# Tuning an antibody against glycolipid transfer protein

On one helix of glycolipid transfer protein, a methionine sits among lysines and a glutamate, a greasy side chain in charged company. This patch and its neighbouring helices were the site for a designed antibody Fv.

Target sequence: MYHLLSVLRGLRFIQIFLQSICDGERDENHPNLIRVNATKAYEMALKKYHGWLVQKIFHAALYAAPYKSDFLKALSKGQNVTEEECLEKIRLFLVNYTATIDVIYEMFTKMNAELNYKV

Starting antibody: VH: EVQLQQSGAELVKPGASVKISCKASGYTFTVYYMNWVKQSRGKSLEWIGYIYPYNGDTNYNQRFKGKATLTVDKSSSTAYIQLNSLTSEDSAVYYCARMSPSSPHRLMYWGQGTSVTVSS VL: DIVMTQTTSSLSASLGDRVTISCRASQDIDNYLNWYQQKPDGTVKLLLYYTSWLGSGVPSRFSGSGSGTDYSLTISNLEPEDIATYYCQQGKSYPATFGGGTKLEIK

The predicted pose of the binder on its target:
Amino acid sequence: MYHLLSVLRGLRFIQIFLQSICDGERDENHPNLIRVNATKAYEMALKKYHGWLVQKIFHAALYAAPYKSDFLKALSKGQNVTEEECLEKIRLFLVNYTATIDVIYEMFTKMNAELNYKV
Amino acid sequence: EVQLQQSGAELVKPGASVKISCKASGYTFTVYYMNWVKQSRGKSLEWIGYIYPYNGDTNYNQRFKGKATLTVDKSSSTAYIQLNSLTSEDSAVYYCARMSPSSPHRLMYWGQGTSVTVSS
Amino acid sequence: DIVMTQTTSSLSASLGDRVTISCRASQDIDNYLNWYQQKPDGTVKLLLYYTSWLGSGVPSRFSGSGSGTDYSLTISNLEPEDIATYYCQQGKSYPATFGGGTKLEIK
Repeated sequence: MYHLLSVLRGLRFIQIFLQSICDGERDENHPNLIRVNATKAYEMALKKYHGWLVQKIFHAALYAAPYKSDFLKALSKGQNVTEEECLEKIRLFLVNYTATIDVIYEMFTKMNAELNYKV
Repeated sequence: EVQLQQSGAELVKPGASVKISCKASGYTFTVYYMNWVKQSRGKSLEWIGYIYPYNGDTNYNQRFKGKATLTVDKSSSTAYIQLNSLTSEDSAVYYCARMSPSSPHRLMYWGQGTSVTVSS
Repeated sequence: DIVMTQTTSSLSASLGDRVTISCRASQDIDNYLNWYQQKPDGTVKLLLYYTSWLGSGVPSRFSGSGSGTDYSLTISNLEPEDIATYYCQQGKSYPATFGGGTKLEIK
């Protein structure tokens, strides 16, 4: 149960992170960094389940994050596609990915409510 | 540029039905939920529901089940709300609004609103 | 349903002022609180989401705070374009619900 929830929260982080990039959210002073996108995803998906030390480790790890342009290039595996073409493929991927995650979250929420009610 | 263009104002009689359109442009229509919001004169906003254009799935506020029906036409990138059995309480401005699938449920882009007036 | 309450329905302030608009939820909404601006012409715009994150193109003079059931929107250095009605909205659970609105007028 708890290991599956941890995996699901990580998948939610990835969903929010990629969606934030696709929506054009950025630090206007550093537009090729993805730290703001990762920070938002962390706050929404993971932060409240982590203690003080894990939170500090996450924030330190952000400084090892790749530039947005390098990240998107790596996702396209060096294929000759523009950054916008890469983003469009990610948007299409997110349609099914998000729908799947929402269904799984609903299942776990319902299971947890039923367990608490019956206990 | 993301744009949501709604159909024009409607003046209708009690008991009739009305269908409002919301044409989307500037983004991939199927990848974002389309929401509908009602605002009665001098009152707050009420969430009616959403439709997910990818598969047609809907989620309705219970208060609007039976009153509102949400549909989409993917080929024209247009979302619709149909309001049935109109009464004076249905007189309001109706907005479409695009929601990102990610949490929280934020309505990032709004149409200009469509006024519906129900009078005898 | 989660009831959202904005106790102040109308508020007057002078240009350059700092104003704070309050919003309270009937239960804990875990910072899933959004703010919208509705101009007099009916145009609606997302200002803030998840309590404090700025919407696209929103000036930094807008800020949000709060947790649990109590939230606020602050507008610093009030400008004429800020004449509008401000709505809070919870995104924690369906149905999404809005506060009653706070109409901001400039003296």

Every structure and binding outcome here was computed, and none was measured. Numbering runs sequentially along each chain; antibody residues are marked heavy or light.

In the starting model, the light chain covered that methionine, target M44, along with K40 and E43. The heavy chain met target Q19, the acidic pair D23 and E25, and the helix carrying V95. Each variant was compared with the best design so far, the reference.

## 1. Heavy Y54->H

Heavy Y54->H made predicted binding essentially no different. In CDR-H2, tyrosine had rested against target V95 and N96 and hydrogen-bonded to N96. Histidine kept only V95, while light Y50 picked up contacts with target E43. The N96 bond may have been dispensable, or its loss offset. The reference kept tyrosine.

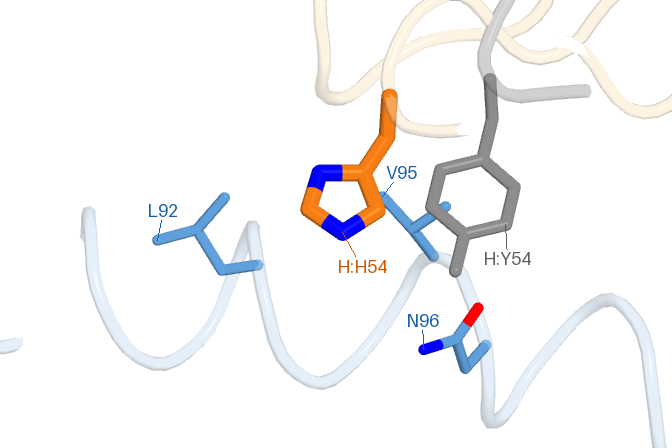
Heavy Y54->H beside target L92, V95 and N96, with the old side chain gray, the new one orange and target residues blue. Each close-up shows one of several predicted models, with close polar atoms joined by dashes; the discussion ignores those that don't recur across predictions.

## 2. Light W53->E

The predicted outcome of light W53->E was a large loss of binding. This CDR-L2 tryptophan had lain against target K40 and hydrogen-bonded to E43. The variant could not be placed reliably on the target. Glutamate might pair with a lysine, but it probably gave up too much packing surface and brought negative charge near target E43. Tryptophan stayed.

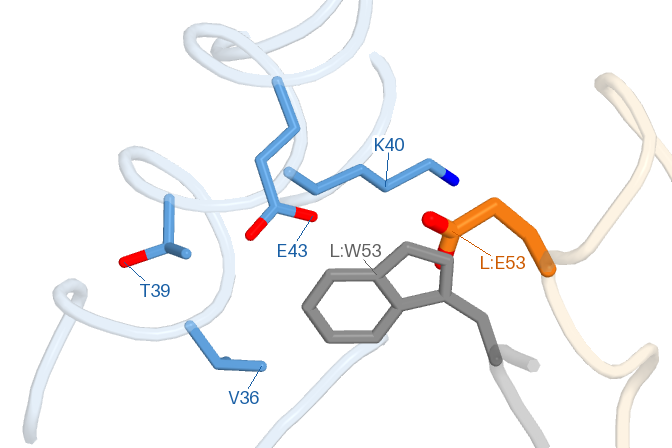
Light W53->E near target V36, T39, K40 and E43.

## 3. Heavy P101->Q

Set against the reference, the heavy P101->Q variant was predicted to bind tighter. Both side chains at this CDR-H3 position leaned on target Q19, so the contact changes lay elsewhere. The backbone of heavy S103 gained a hydrogen bond to target Q15, heavy Y54 reached target L92, and heavy S102 left target Q19. Removing proline's rigid ring may have let the loop settle differently. This variant became the reference.

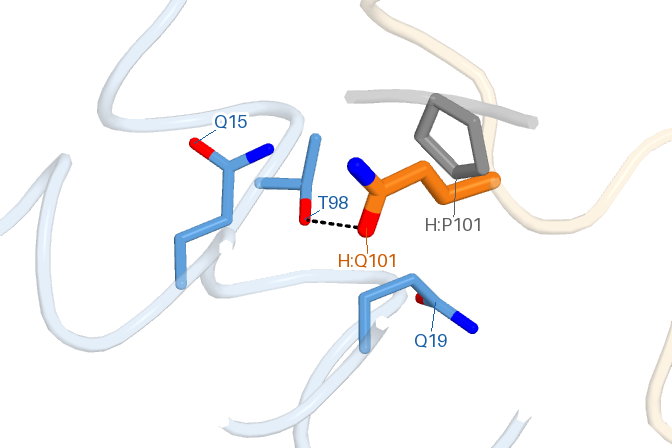
Heavy P101->Q with target Q15, Q19 and T98.

## 4. Heavy Y32->T

Predicted affinity after heavy Y32->T stood far below that of the reference. This CDR-H1 tyrosine, initially bonded to target Q19 and D23, by now packed against and hydrogen-bonded to target R91. The variant gave no trustworthy binding geometry. Threonine retains a hydroxyl but presumably lacked the ring's reach and surface, and the swap was dropped.

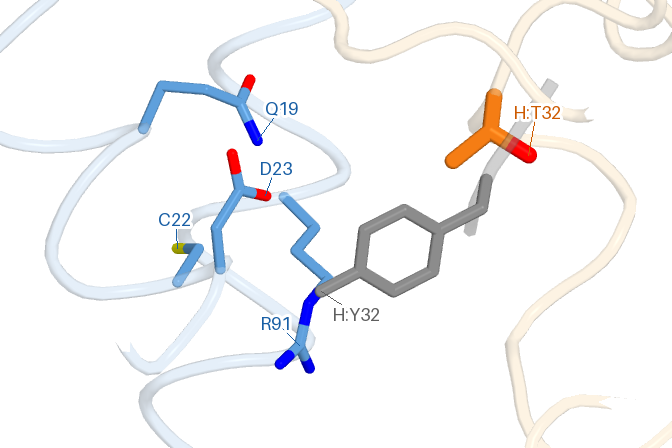
Heavy Y32->T among target Q19, C22, D23 and R91.

## 5. Light W53->E

Light W53->E, now tried with heavy Q101 in place, again made predicted binding much weaker. Tryptophan had covered target T39, K40 and E43, and without it the antibody's position was uncertain. The change in CDR-H3 had apparently not made an acid acceptable here, so the reference stood.

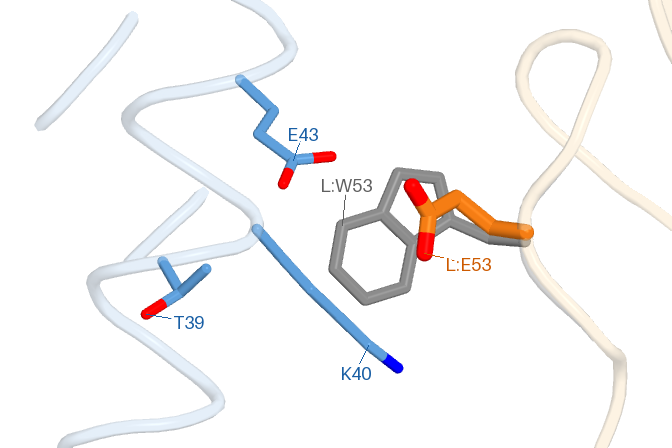
Light W53->E, overlaid on the reference pose, with target T39, K40 and E43.

## 6. Light Y32->D

The computed outcome of light Y32->D was a steep loss of binding. The CDR-L1 tyrosine had only grazed target M44, yet the variant yielded no reliable complex. So slight a contact does not explain the result; perhaps the ring supported neighbouring loops. The swap was discarded.

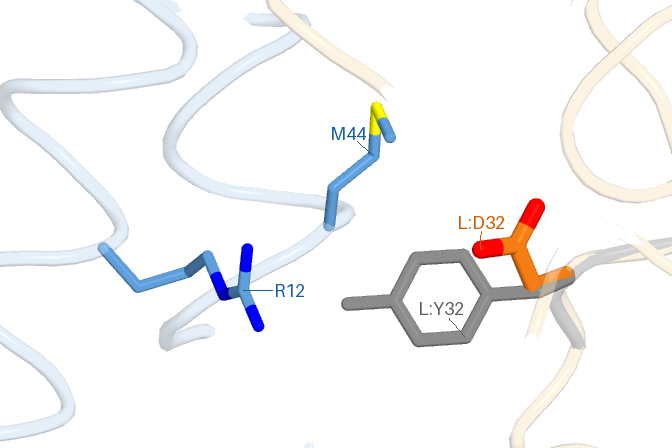
Light Y32->D, overlaid on the reference pose, near target R12 and M44.

## 7. Heavy S103->G

Compared with the reference, the heavy S103->G variant was expected to bind far more weakly. This CDR-H3 serine had hydrogen-bonded to target D102 and, through its backbone, to Q15. No dependable pose emerged with glycine, which removed the hydroxyl and may also have loosened the loop. Serine was retained.

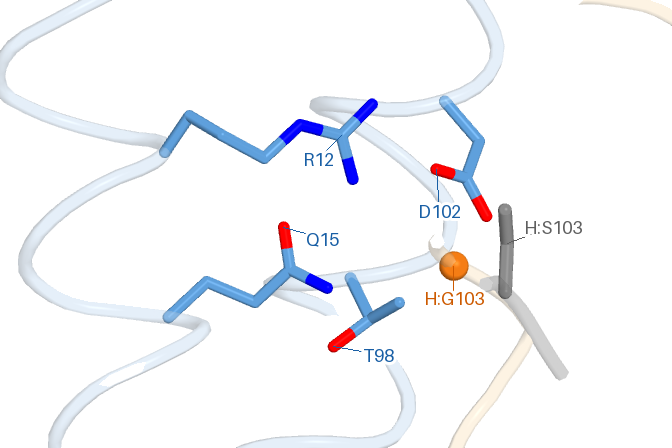
Heavy S103->G with target R12, Q15, T98 and D102.

## 8. Heavy R106->K, light Y50->W and light W53->Y

Modelled affinity after heavy R106->K, light Y50->W and light W53->Y stood above that of the reference. In CDR-H3, arginine had formed salt bridges with target D23 and E25, whereas lysine paired with E25 alone. In CDR-L2, light W50 lost tyrosine's hydrogen bond to the target M44 backbone but spread its larger ring across E43 and M44. Light Y53 traded tryptophan's packing on target T39, K40 and E43 for packing on K40 and M44, plus a hydrogen bond to E43.

The pose also shifted. Heavy Q101 took over the backbone bond to target Q15 from heavy S103, heavy S102 met target Q19 and S20, and heavy Y54 left target L92. A better aromatic fit around the methionine is plausible, but no swap can be credited alone. All three entered the new reference.

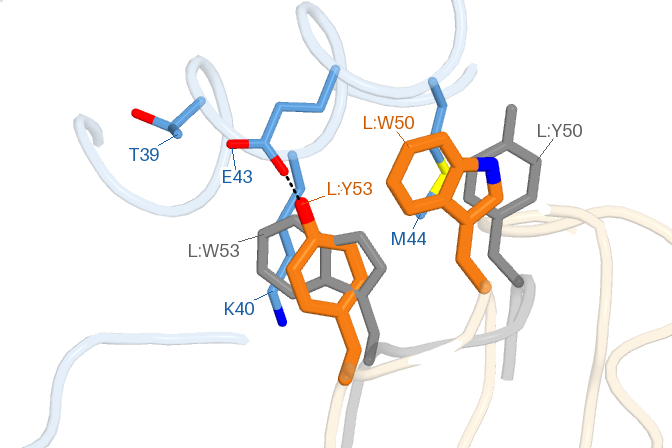
Light W53->Y and light Y50->W beside target T39, K40, E43 and M44.

## 9. Heavy Y52->D, heavy S100->L and light W50->Y

Together, heavy Y52->D, heavy S100->L and light W50->Y made predicted binding far weaker. Heavy Y52 in CDR-H2 had touched target V95 and bonded to its backbone, heavy S100 in CDR-H3 had hydrogen-bonded to target D23, and light W50 had covered target E43 and M44. The variant had no well-defined placement. An acid beside valine or a leucine beside aspartate could each be costly, but their effects were not separated. None of the swaps was kept.

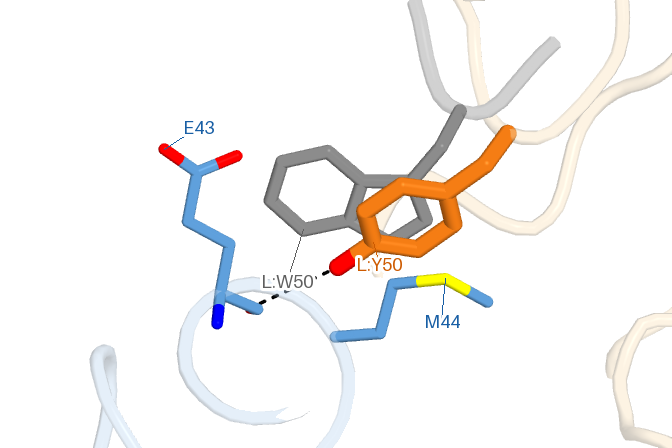
Light W50->Y next to target E43 and M44.

## 10. Heavy S102->V

The predicted outcome of heavy S102->V was a large loss of binding. In CDR-H3, serine had nestled against target Q19 and S20 while hydrogen-bonding to E25. Valine sat against target D102 instead, and heavy Q101 lost its bond to target Q15, although heavy P104 reached target M44. Without the hydroxyl, the loop seemingly lost a polar anchor. The reference was unchanged.

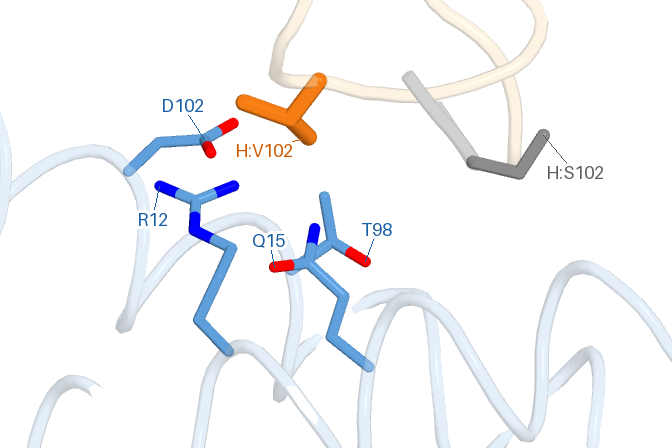
Heavy S102->V, with the reference laid onto the new pose, near target R12, Q15, T98 and D102.

## 11. Heavy S102->G

Against the reference, the heavy S102->G variant was also predicted to bind far more weakly. Glycine gave up serine's contacts and merely brushed target Q15, T98 and D102, while heavy V31 gained target L92. Since both a larger and a smaller residue fared badly, the missing hydroxyl was a likelier cause than bulk alone. Serine stayed.

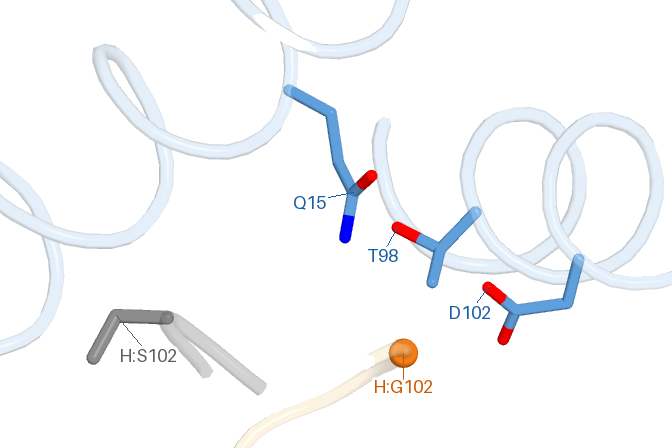
Heavy S102->G, with the reference laid onto the new pose, near target Q15, T98 and D102.

## 12. Heavy Y32->L, heavy K106->N and light Y49->E

Computed affinity after heavy Y32->L, heavy K106->N and light Y49->E stood far below that of the reference. Heavy Y32 had been hydrogen-bonded to target D23, and heavy K106 salt-bridged to target E25. Light Y49, a framework residue, had bonded to target E25 and K40 and touched M44. The variant's pose was unresolved. Removing donors and a positive charge while adding an acid probably suited this acidic patch poorly, though no single swap can be blamed. The set was dropped.

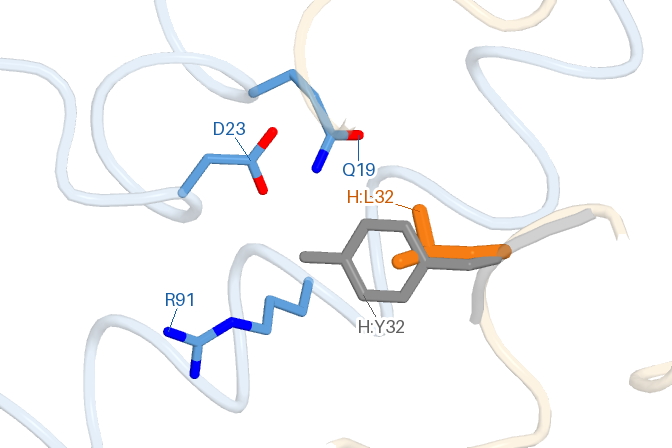
Heavy Y32->L, overlaid on the reference pose, with target Q19, D23 and R91.

## 13. Heavy S103->E

Heavy S103->E made predicted binding weaker. In this reference, serine lay against target M44. Glutamate formed a salt bridge with target K40 but came close to D23 and E25. Despite some new packing nearby, heavy Y52, S100 and Q101 lost their hydrogen bonds to target V95, D23 and Q15, respectively. Repulsion likely outweighed the new bridge, and serine remained.

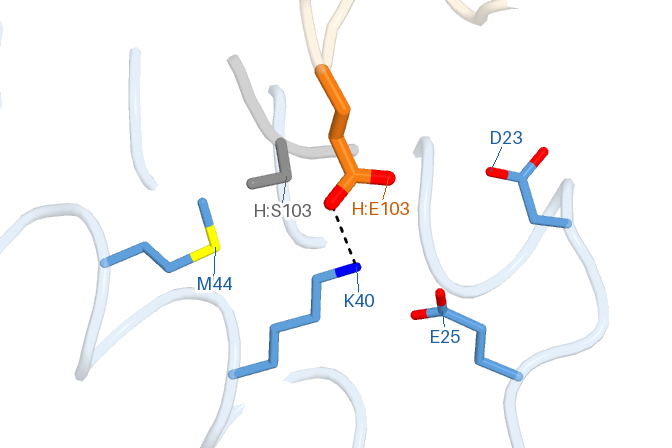
Heavy S103->E among target D23, E25, K40 and M44.

## 14. Heavy Y52->I

The modelled outcome of heavy Y52->I was a gain in binding. Tyrosine had pressed on target V95 and bonded to its backbone, while isoleucine only skimmed V95 and A99. However, heavy Y33 now hydrogen-bonded to the backbone of target V95 and A99, and heavy V31 reached target L92. The smaller hydrophobic side chain may have made room for CDR-H1 to approach the helix. This variant became the reference.

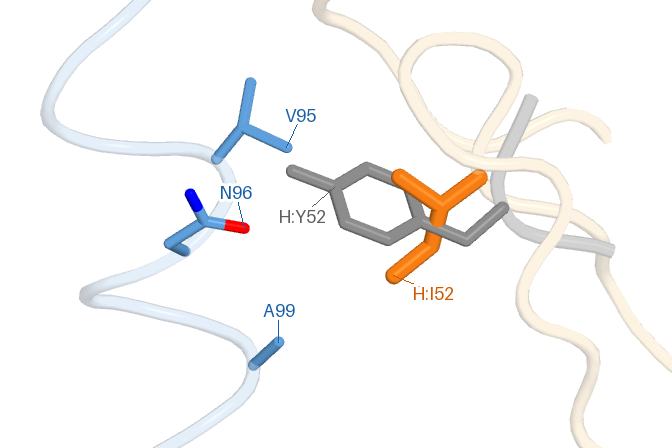
Heavy Y52->I beside target V95, N96 and A99.

## 15. Light Y53->L

Relative to the reference, the light Y53->L variant was predicted to bind more weakly. Leucine still touched target K40 but lost tyrosine's packing on M44 and hydrogen bond to E43. Heavy S102 gained bonds to target K40, but light Y49 lost its bond to target E25, and heavy K106 came near the like-charged target K40. Hydrophobicity alone seemed insufficient here, and tyrosine was kept.

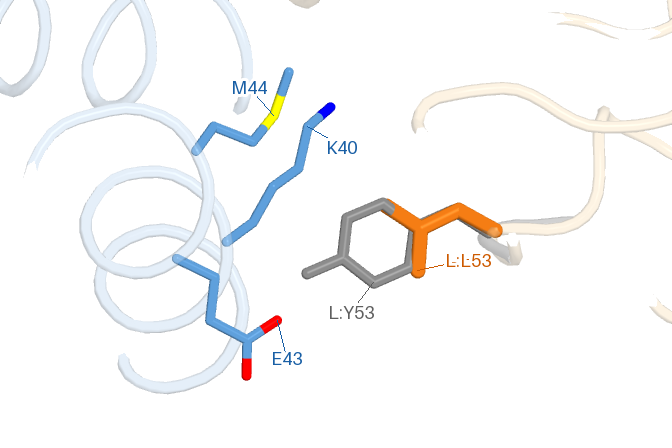
Light Y53->L with target K40, E43 and M44.

## The final design

Variant 14 was the best overall, with predicted binding far better than at the start. It carried heavy Y52->I, P101->Q and R106->K, plus light Y50->W and W53->Y.

Final antibody: VH: EVQLQQSGAELVKPGASVKISCKASGYTFTVYYMNWVKQSRGKSLEWIGYIIPYNGDTNYNQRFKGKATLTVDKSSSTAYIQLNSLTSEDSAVYYCARMSQSSPHKLMYWGQGTSVTVSS VL: DIVMTQTTSSLSASLGDRVTISCRASQDIDNYLNWYQQKPDGTVKLLLYWTSYLGSGVPSRFSGSGSGTDYSLTISNLEPEDIATYYCQQGKSYPATFGGGTKLEIK

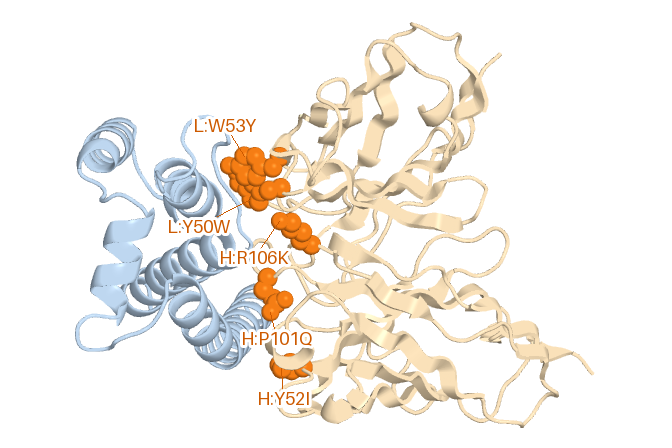
The final complex, with the target pale blue, the antibody pale orange and side chains that differ from the start as orange spheres.

## What this target wants

Around target K40, E43 and M44, the predictions favored aromatic cover from light Y49, W50 and Y53, with the last also able to hydrogen-bond. Light Y32 was likewise preferred over an acid. At target D23 and E25, they favored donors and positive charge: heavy Y32, the small hydroxyl of heavy S102, and heavy K106. Glutamine was preferred to proline at heavy 101. Along the target V95 helix, they favored isoleucine at heavy 52, with heavy V31 packing and heavy Y33 bonding to the backbone.

The predictions argued against acids facing target E43 or the D23 and E25 pair, even with K40 nearby. They also disfavored glycine at heavy 102 or 103, valine at heavy 102, and removing the rings at heavy 32 or light 53.